# Mutating a minibinder against a phage tail-completion protein

The binder covers a surface of the target where two helices lie beside loops, presenting exposed backbone, small polar side chains and patches of valine and proline. The target is a tail-completion protein from an unclassified member of the Caudoviricetes, and the binder is a 67-residue minibinder.

Target sequence: MSVYTDVIAMLNDTLSVPVFSDYVPETETSGAVALQEVSPDVATRILDGSKHGHTDVFRVTIVAASTTVVEGVIDELEALDNTQYGQFSKIYGQKILMEPKNAQQPVRRAWYDLTLKR

Starting binder: GPKYVFTKEEKLAGVRNILNRPNLSDEEKQAKIIIFLAMVIASAGGTATEEELEAEAEELKEEVKKQ

Backbone model:
Amino acid sequence: MSVYTDVIAMLNDTLSVPVFSDYVPETETSGAVALQEVSPDVATRILDGSKHGHTDVFRVTIVAASTTVVEGVIDELEALDNTQYGQFSKIYGQKILMEPKNAQQPVRRAWYDLTLKR
Amino acid sequence: GPKYVFTKEEKLAGVRNILNRPNLSDEEKQAKIIIFLAMVIASAGGTATEEELEAEAEELKEEVKKQ
Repeated sequence: MSVYTDVIAMLNDTLSVPVFSDYVPETETSGAVALQEVSPDVATRILDGSKHGHTDVFRVTIVAASTTVVEGVIDELEALDNTQYGQFSKIYGQKILMEPKNAQQPVRRAWYDLTLKR
Repeated sequence: GPKYVFTKEEKLAGVRNILNRPNLSDEEKQAKIIIFLAMVIASAGGTATEEELEAEAEELKEEVKKQ
């Protein structure tokens, strides 16, 4: 099972809104997230130069018509911070940015990064 | 921020999504439905008791089953 597929499963177990790959469809106005890989797998090197431990970074894009829903999704994601899931021995979460509402796009967006150690 | 009032169709879609999740128990699905509906009510600027949320959850789950 791929790292990407495991992150999707984790989000489906955690969140109260739909989870999509790559982007949230334009028809979704009530709240949803999309998952993108930001950084490929990076292994930690030890003193002899060998690889030990792996880190992946994924970005969760949150889209909703209401700031309240965006904040609620962030609260659910924060529950993953400093926890474990499946192959991930440690998860760190970080809120990145909240985009202001735009007249041509009646939704609000936020980004939340998950750093996954395995 | 600005208030947003969910339509019944949006509520049904949200509940349907949670009910269709793989690997969650009925208890886990119920908990997520309650959280979802709490966000829906708060988004409109309101509040609800746990009993009110549970009643709406049952109503929406029944309606999803009829579809």

In the starting design, binder Y4, F6, M39 and S43 meet the stretch from target A65 to G72, with F6 also touching target S30. Binder N17, I18, R21, L24 and K32 cover the stretch from target N12 to P18. All structures here are computed, so every effect on binding is a prediction rather than a measurement. Mutations always refer to the binder.

## 1. Mutant I35T

Binder I35, in helix 2, only grazes target S16 and E76. For the I35T mutant, predicted affinity improves greatly over the starting design.

Threonine settles against target S16, while binder K32 stops packing against target D13. A smaller, polar side chain probably suits this polar spot better than isoleucine does. I35T is carried forward.

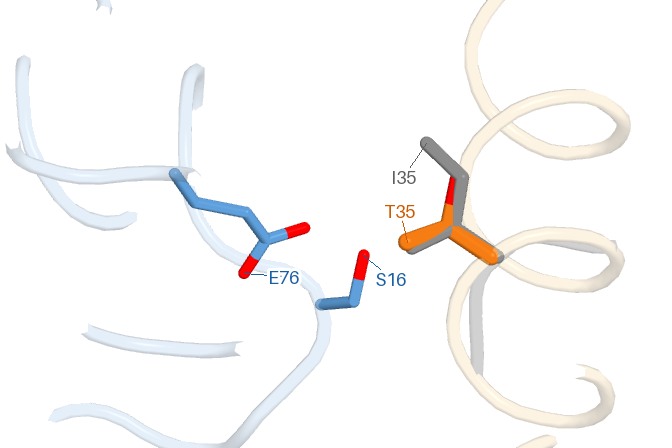
I35T beside target S16 and E76, with the old side chain in gray, the new one in orange and target residues in blue. Dashes in these pictures mark polar contacts in a single prediction; some don't hold up in repeat predictions, and the text doesn't count them.

## 2. Mutant E10Q/G14P

In binder helix 1, E10 hydrogen-bonds to target T29 and rests against S30, while G14 has no lasting contact. With both mutations, binding is expected to increase relative to the best design so far.

Binder Q10 stays against target S30 and forms a backbone hydrogen bond to it, and binder P14 meets target P18. Binder K32 and F36 gain packing against target S16 and V17, respectively. The proline ring may supply nonpolar contact that glycine cannot, but neither mutation is tested alone. Both are kept.

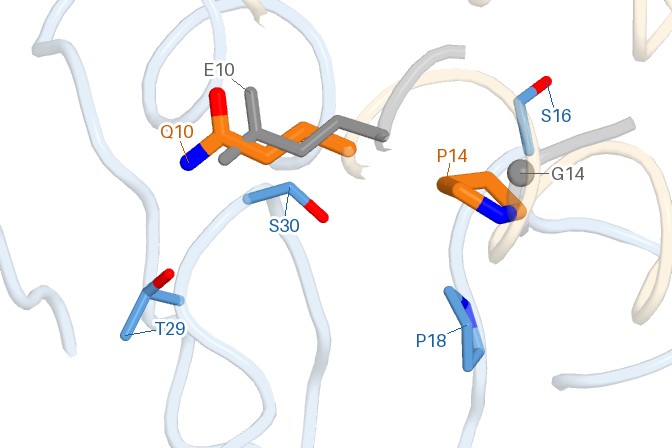
E10Q/G14P with target S16, P18, T29 and S30.

## 3. Mutant M39R

Binder M39, in helix 2, lies along target V69, G72 and E76. Modeling M39R suggests much poorer binding.

Arginine instead touches target A79 and L80 and hydrogen-bonds to T83, and binder K32 loses its backbone hydrogen bond to target S16. Methionine likely fits the shallow surface over target G72, where a charged group is harder to accommodate. M39 stays.

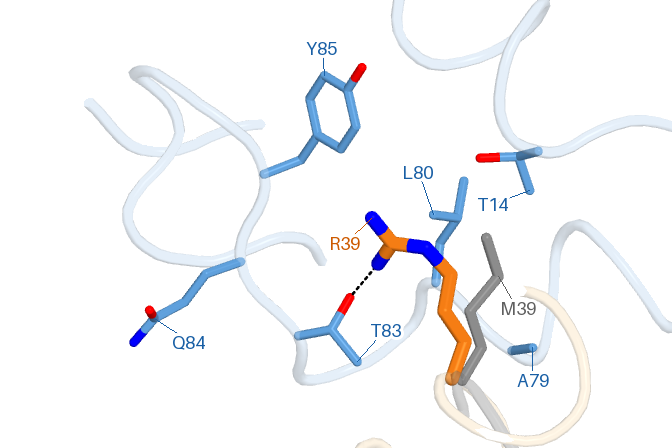
M39R with target T14, A79, L80, T83, Q84 and Y85, the old binder laid onto the new pose.

## 4. Mutant S43M

Binder S43, in helix 2, hydrogen-bonds to target S66. For S43M, predicted affinity declines sharply.

No reliable bound arrangement emerges. Methionine lacks serine's hydroxyl and is much longer, so it may both break the bond and crowd the site. S43 stays.

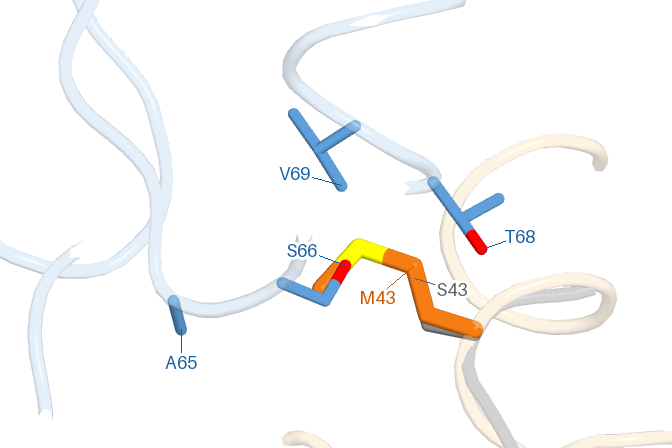
S43M laid onto the earlier pose, with target A65, S66, T68 and V69.

## 5. Mutant R21Y

From a binder loop, R21 hydrogen-bonds to the backbone of target N12, L15 and V17 and leans on N12. With tyrosine here, binding is expected to fall far below that of the best design so far.

The mutant cannot be placed on the target with confidence. Arginine's guanidinium group can donate hydrogen bonds to several carbonyls at once, which tyrosine presumably cannot imitate. R21Y is dropped.

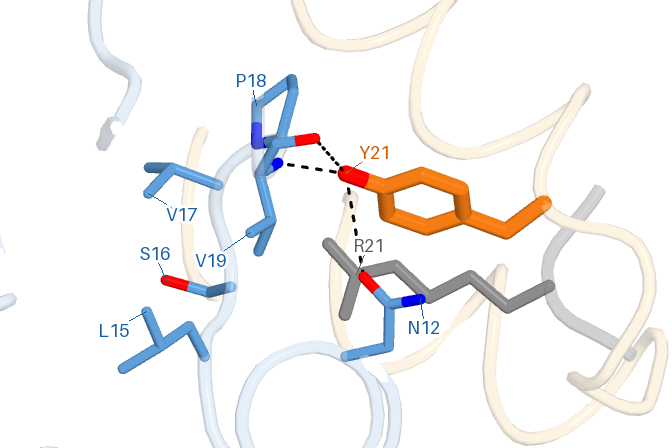
R21Y with target N12, L15, S16, V17, P18 and V19.

## 6. Mutant Y4E

Y4, in the binder's opening loop, rests on target A65. The calculation for Y4E suggests much weaker binding.

Glutamate touches target S66 instead. An aromatic ring probably covers alanine's methyl group better than a carboxylate, which prefers to remain in water. Y4 stays.

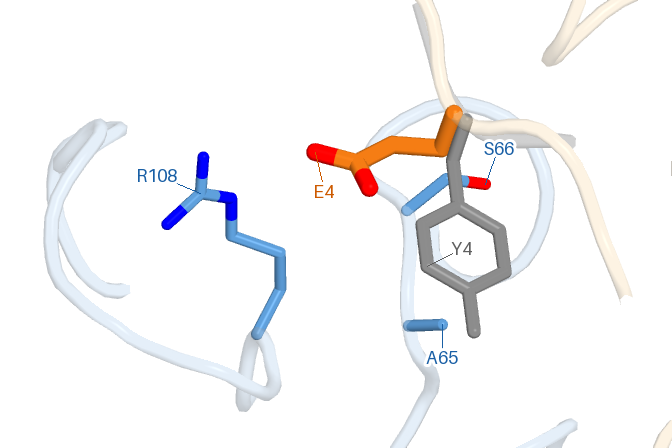
Y4E with target A65, S66 and R108.

## 7. Mutant Q10F/F36Q

Binder Q10 meets target S30 through packing and a backbone hydrogen bond, and F36, in binder helix 2, touches target V17. For this pair, computed affinity drops steeply.

The modeled complex is too uncertain to show new contacts. A ring at a polar site and an amide at a nonpolar one could each be a mismatch, and their effects cannot be separated. Neither is kept.

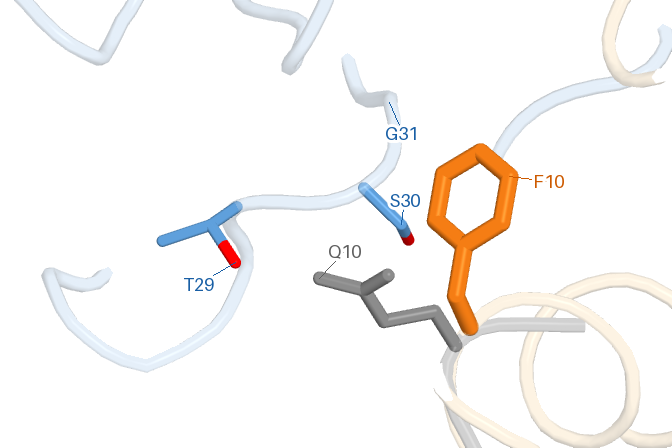
Q10F laid onto the earlier pose, with target T29, S30 and G31.

## 8. Mutant R21H

Histidine replaces the binder arginine that spans the backbone of target N12, L15 and V17. Binding is expected to decrease greatly relative to the best design so far.

Histidine touches and hydrogen-bonds to target N12, but arginine's backbone bonds disappear, as does the one from binder K32 to target S16. Binder F6 and S43 gain contact with target S66 and T68, respectively. Histidine seems too short to bridge the target loop, and is discarded.

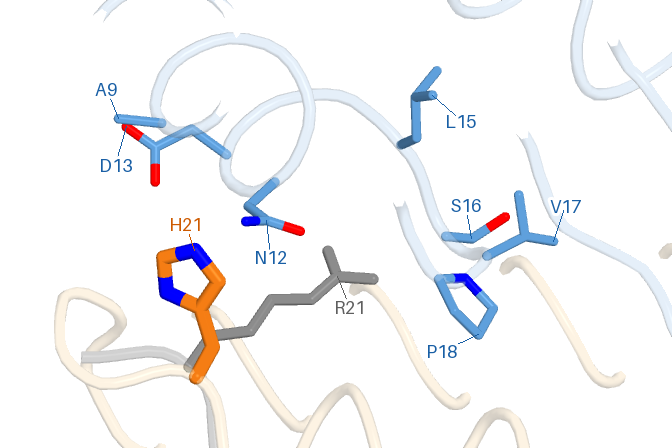
R21H with target A9, N12, D13, L15, S16, V17 and P18.

## 9. Mutant R21Q

Glutamine, flexible and neutral, takes the place of the same backbone-binding arginine. Modeling R21Q suggests far poorer binding.

Glutamine also holds only target N12. Binder Q10 and I18 lose their packing against target S30 and S16, respectively, and binder K32 trades its backbone bond to target S16 for contacts with D13 and L15. Hydrogen-bonding ability alone appears insufficient without arginine's reach and charged, branched tip. R21 stays.

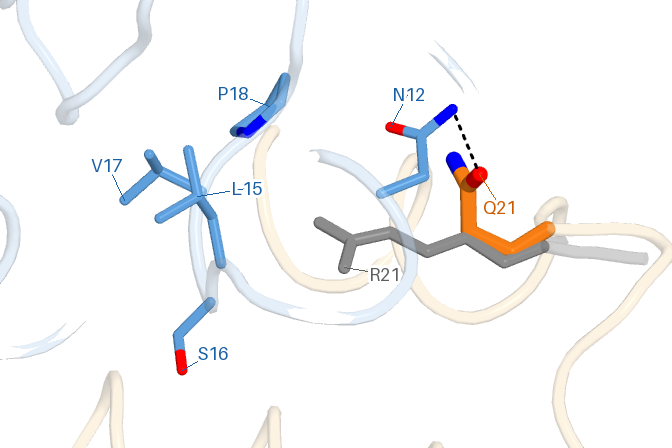
R21Q with target N12, L15, S16, V17 and P18.

## 10. Mutant F36W

Binder F36 reaches from helix 2 to target V17. For the F36W mutant, predicted affinity improves.

Tryptophan keeps that contact and adds target S30 and V69. Its larger ring system likely fills space between separate segments of the target that phenylalanine leaves open. F36W is carried forward.

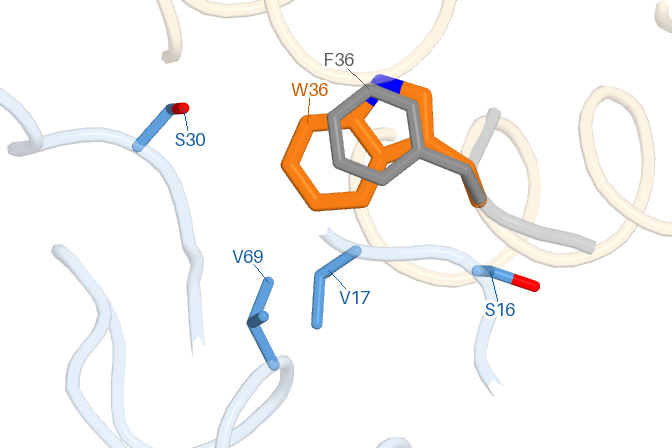
F36W with target S16, V17, S30 and V69.

## 11. Mutant I18Q/M39S

Binder I18, in helix 1, sits against target S16, and binder M39 covers target V69, G72 and E76. With both replaced, binding is expected to be far weaker than in the best design so far.

No dependable pose is found. Both mutations exchange nonpolar bulk for polar groups, which could weaken the interface or the binder's own fold, but their shares are unknown. Both are dropped.

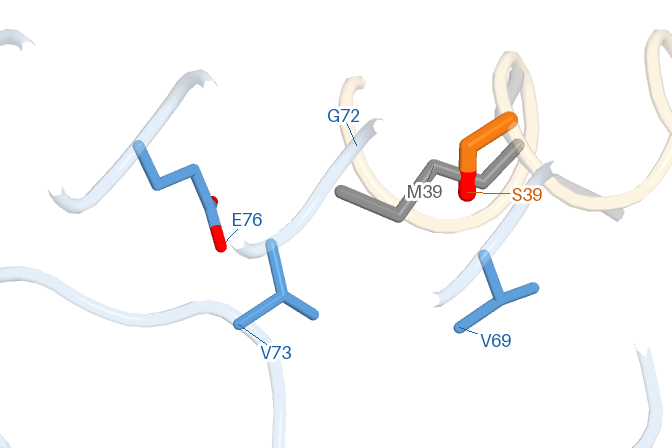
M39S laid onto the earlier pose, with target V69, G72, V73 and E76.

## 12. Mutant F6I/I18M

F6, in the binder's opening loop, nestles among target S30, A65, S66 and V69, while binder I18 touches target S16. The calculation suggests much poorer binding for this pair.

The binder's placement becomes uncertain. Isoleucine may fail to cover the patch that the flat ring spans, although I18M could also be responsible. Neither is kept.

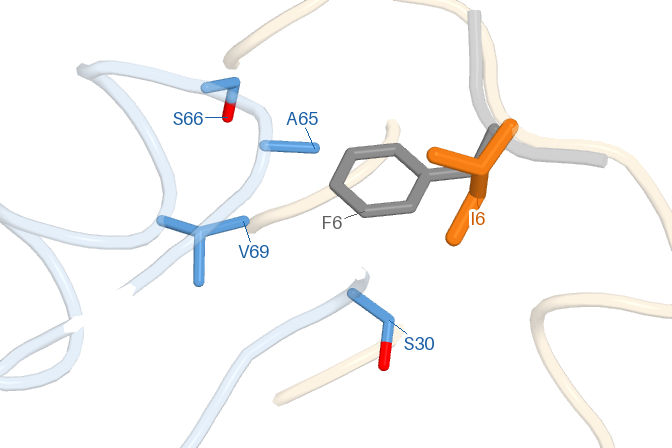
F6I laid onto the earlier pose, with target S30, A65, S66 and V69.

## 13. Mutant I18V

This mutation shortens binder I18, next to target S16, by one carbon. Predicted affinity holds about steady.

Valine still reaches target S16, which may explain the tolerance. Binder K32 gains packing against target D13 and loses its backbone bond to S16, so that bond alone seems unlikely to explain the earlier large declines. The best design so far keeps I18.

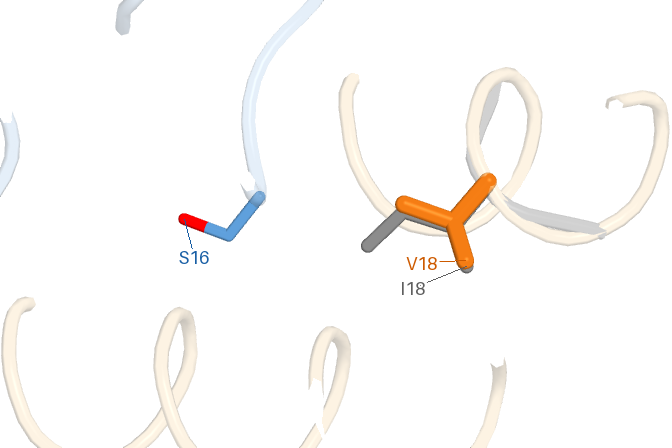
I18V with target S16.

## 14. Mutant R21Y

Tyrosine again replaces the binder arginine that holds the backbone of target N12, L15 and V17, now with binder W36 present. Binding is expected to decrease sharply relative to the best design so far.

Once more, no trustworthy complex forms in the model. The added tryptophan packing apparently cannot compensate for losing arginine's hydrogen bonds. R21 stays.

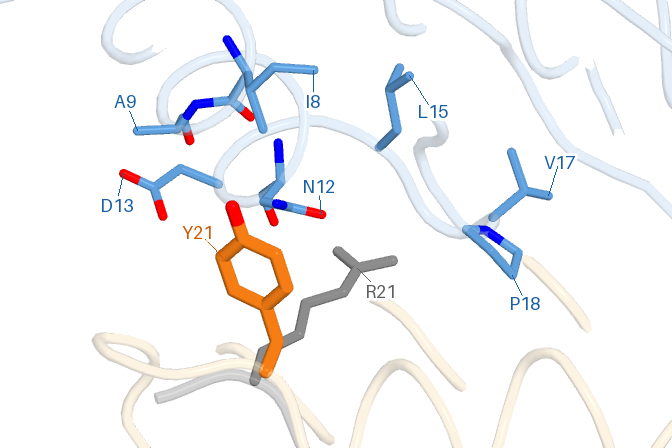
R21Y laid onto the earlier pose, with target I8, A9, N12, D13, L15, V17 and P18.

## 15. Mutant W36F/I41T

Binder W36 contacts target V17, S30 and V69, whereas I41, also in binder helix 2, has no consistent target contact. Modeling W36F/I41T suggests much weaker binding.

Phenylalanine retains only target V17, and threonine makes no steady contact. Binder P14 shifts from target P18 to S30, binder R21 stops packing against target N12, and binder S43 picks up target T68. Undoing F36W plausibly accounts for part of the decline. I41T may also disturb the binder's fold, but it is not tested alone. Both are discarded.

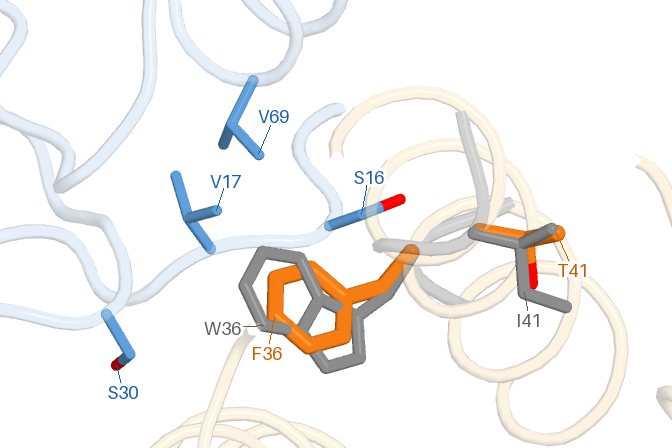
W36F/I41T with target S16, V17, S30 and V69.

## 16. Mutant P2R/I18L

P2, in the binder's opening loop, just brushes target R108, and binder I18 lies against target S16. For P2R/I18L, predicted affinity is essentially unchanged.

Arginine only skims target T67 and K101, and leucine preserves the contact with target S16. A peripheral change and a conservative one probably leave the interface much as it is. Neither is adopted.

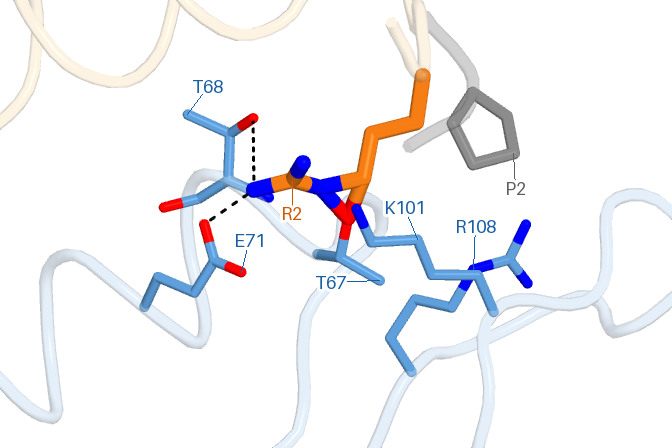
P2R with target T67, T68, E71, K101 and R108.

## The final design and what the target favors

The best design overall carries E10Q/G14P/I35T/F36W. It is predicted to bind far better than the start, and its interface is modeled with confidence.

Final binder: GPKYVFTKEQKLAPVRNILNRPNLSDEEKQAKIITWLAMVIASAGGTATEEELEAEAEELKEEVKKQ

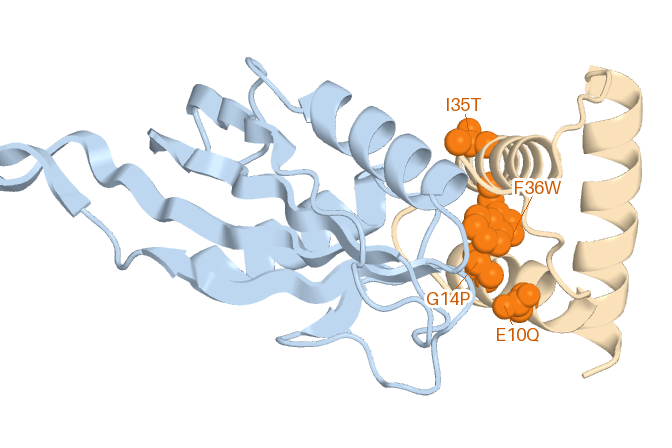
The final complex, with the target in pale blue, the binder in pale orange and side chains that differ from the start as orange spheres.

Along target N12 to P18, the predictions favor arginine at binder position 21 to bond with exposed backbone, and a small polar threonine at 35. Binder position 18 appears to accept isoleucine, valine or leucine, the last seen only alongside P2R. Binder Q10 and P14 are favored as a pair: in the final model, glutamine hydrogen-bonds to target T29 and S30, and proline rests on target P18. Binder N17, L24 and K32 also line the interface, but their alternatives are untested.

Around target A65 to E76, the predictions favor binder tyrosine at 4, methionine at 39 and a small hydrogen-bonding serine at 43. Tryptophan at binder position 36 links this region to target V17 and S30. Binder F6 also looks worth keeping, though it is only changed in a double mutant.

The predictions argue against tyrosine, histidine or glutamine at binder position 21, glutamate at 4, arginine at 39 and methionine's bulk at 43. Overall, they favor a binder that meets exposed backbone and hydroxyls with polar groups, and covers the valine and alanine patches with broad, uncharged side chains.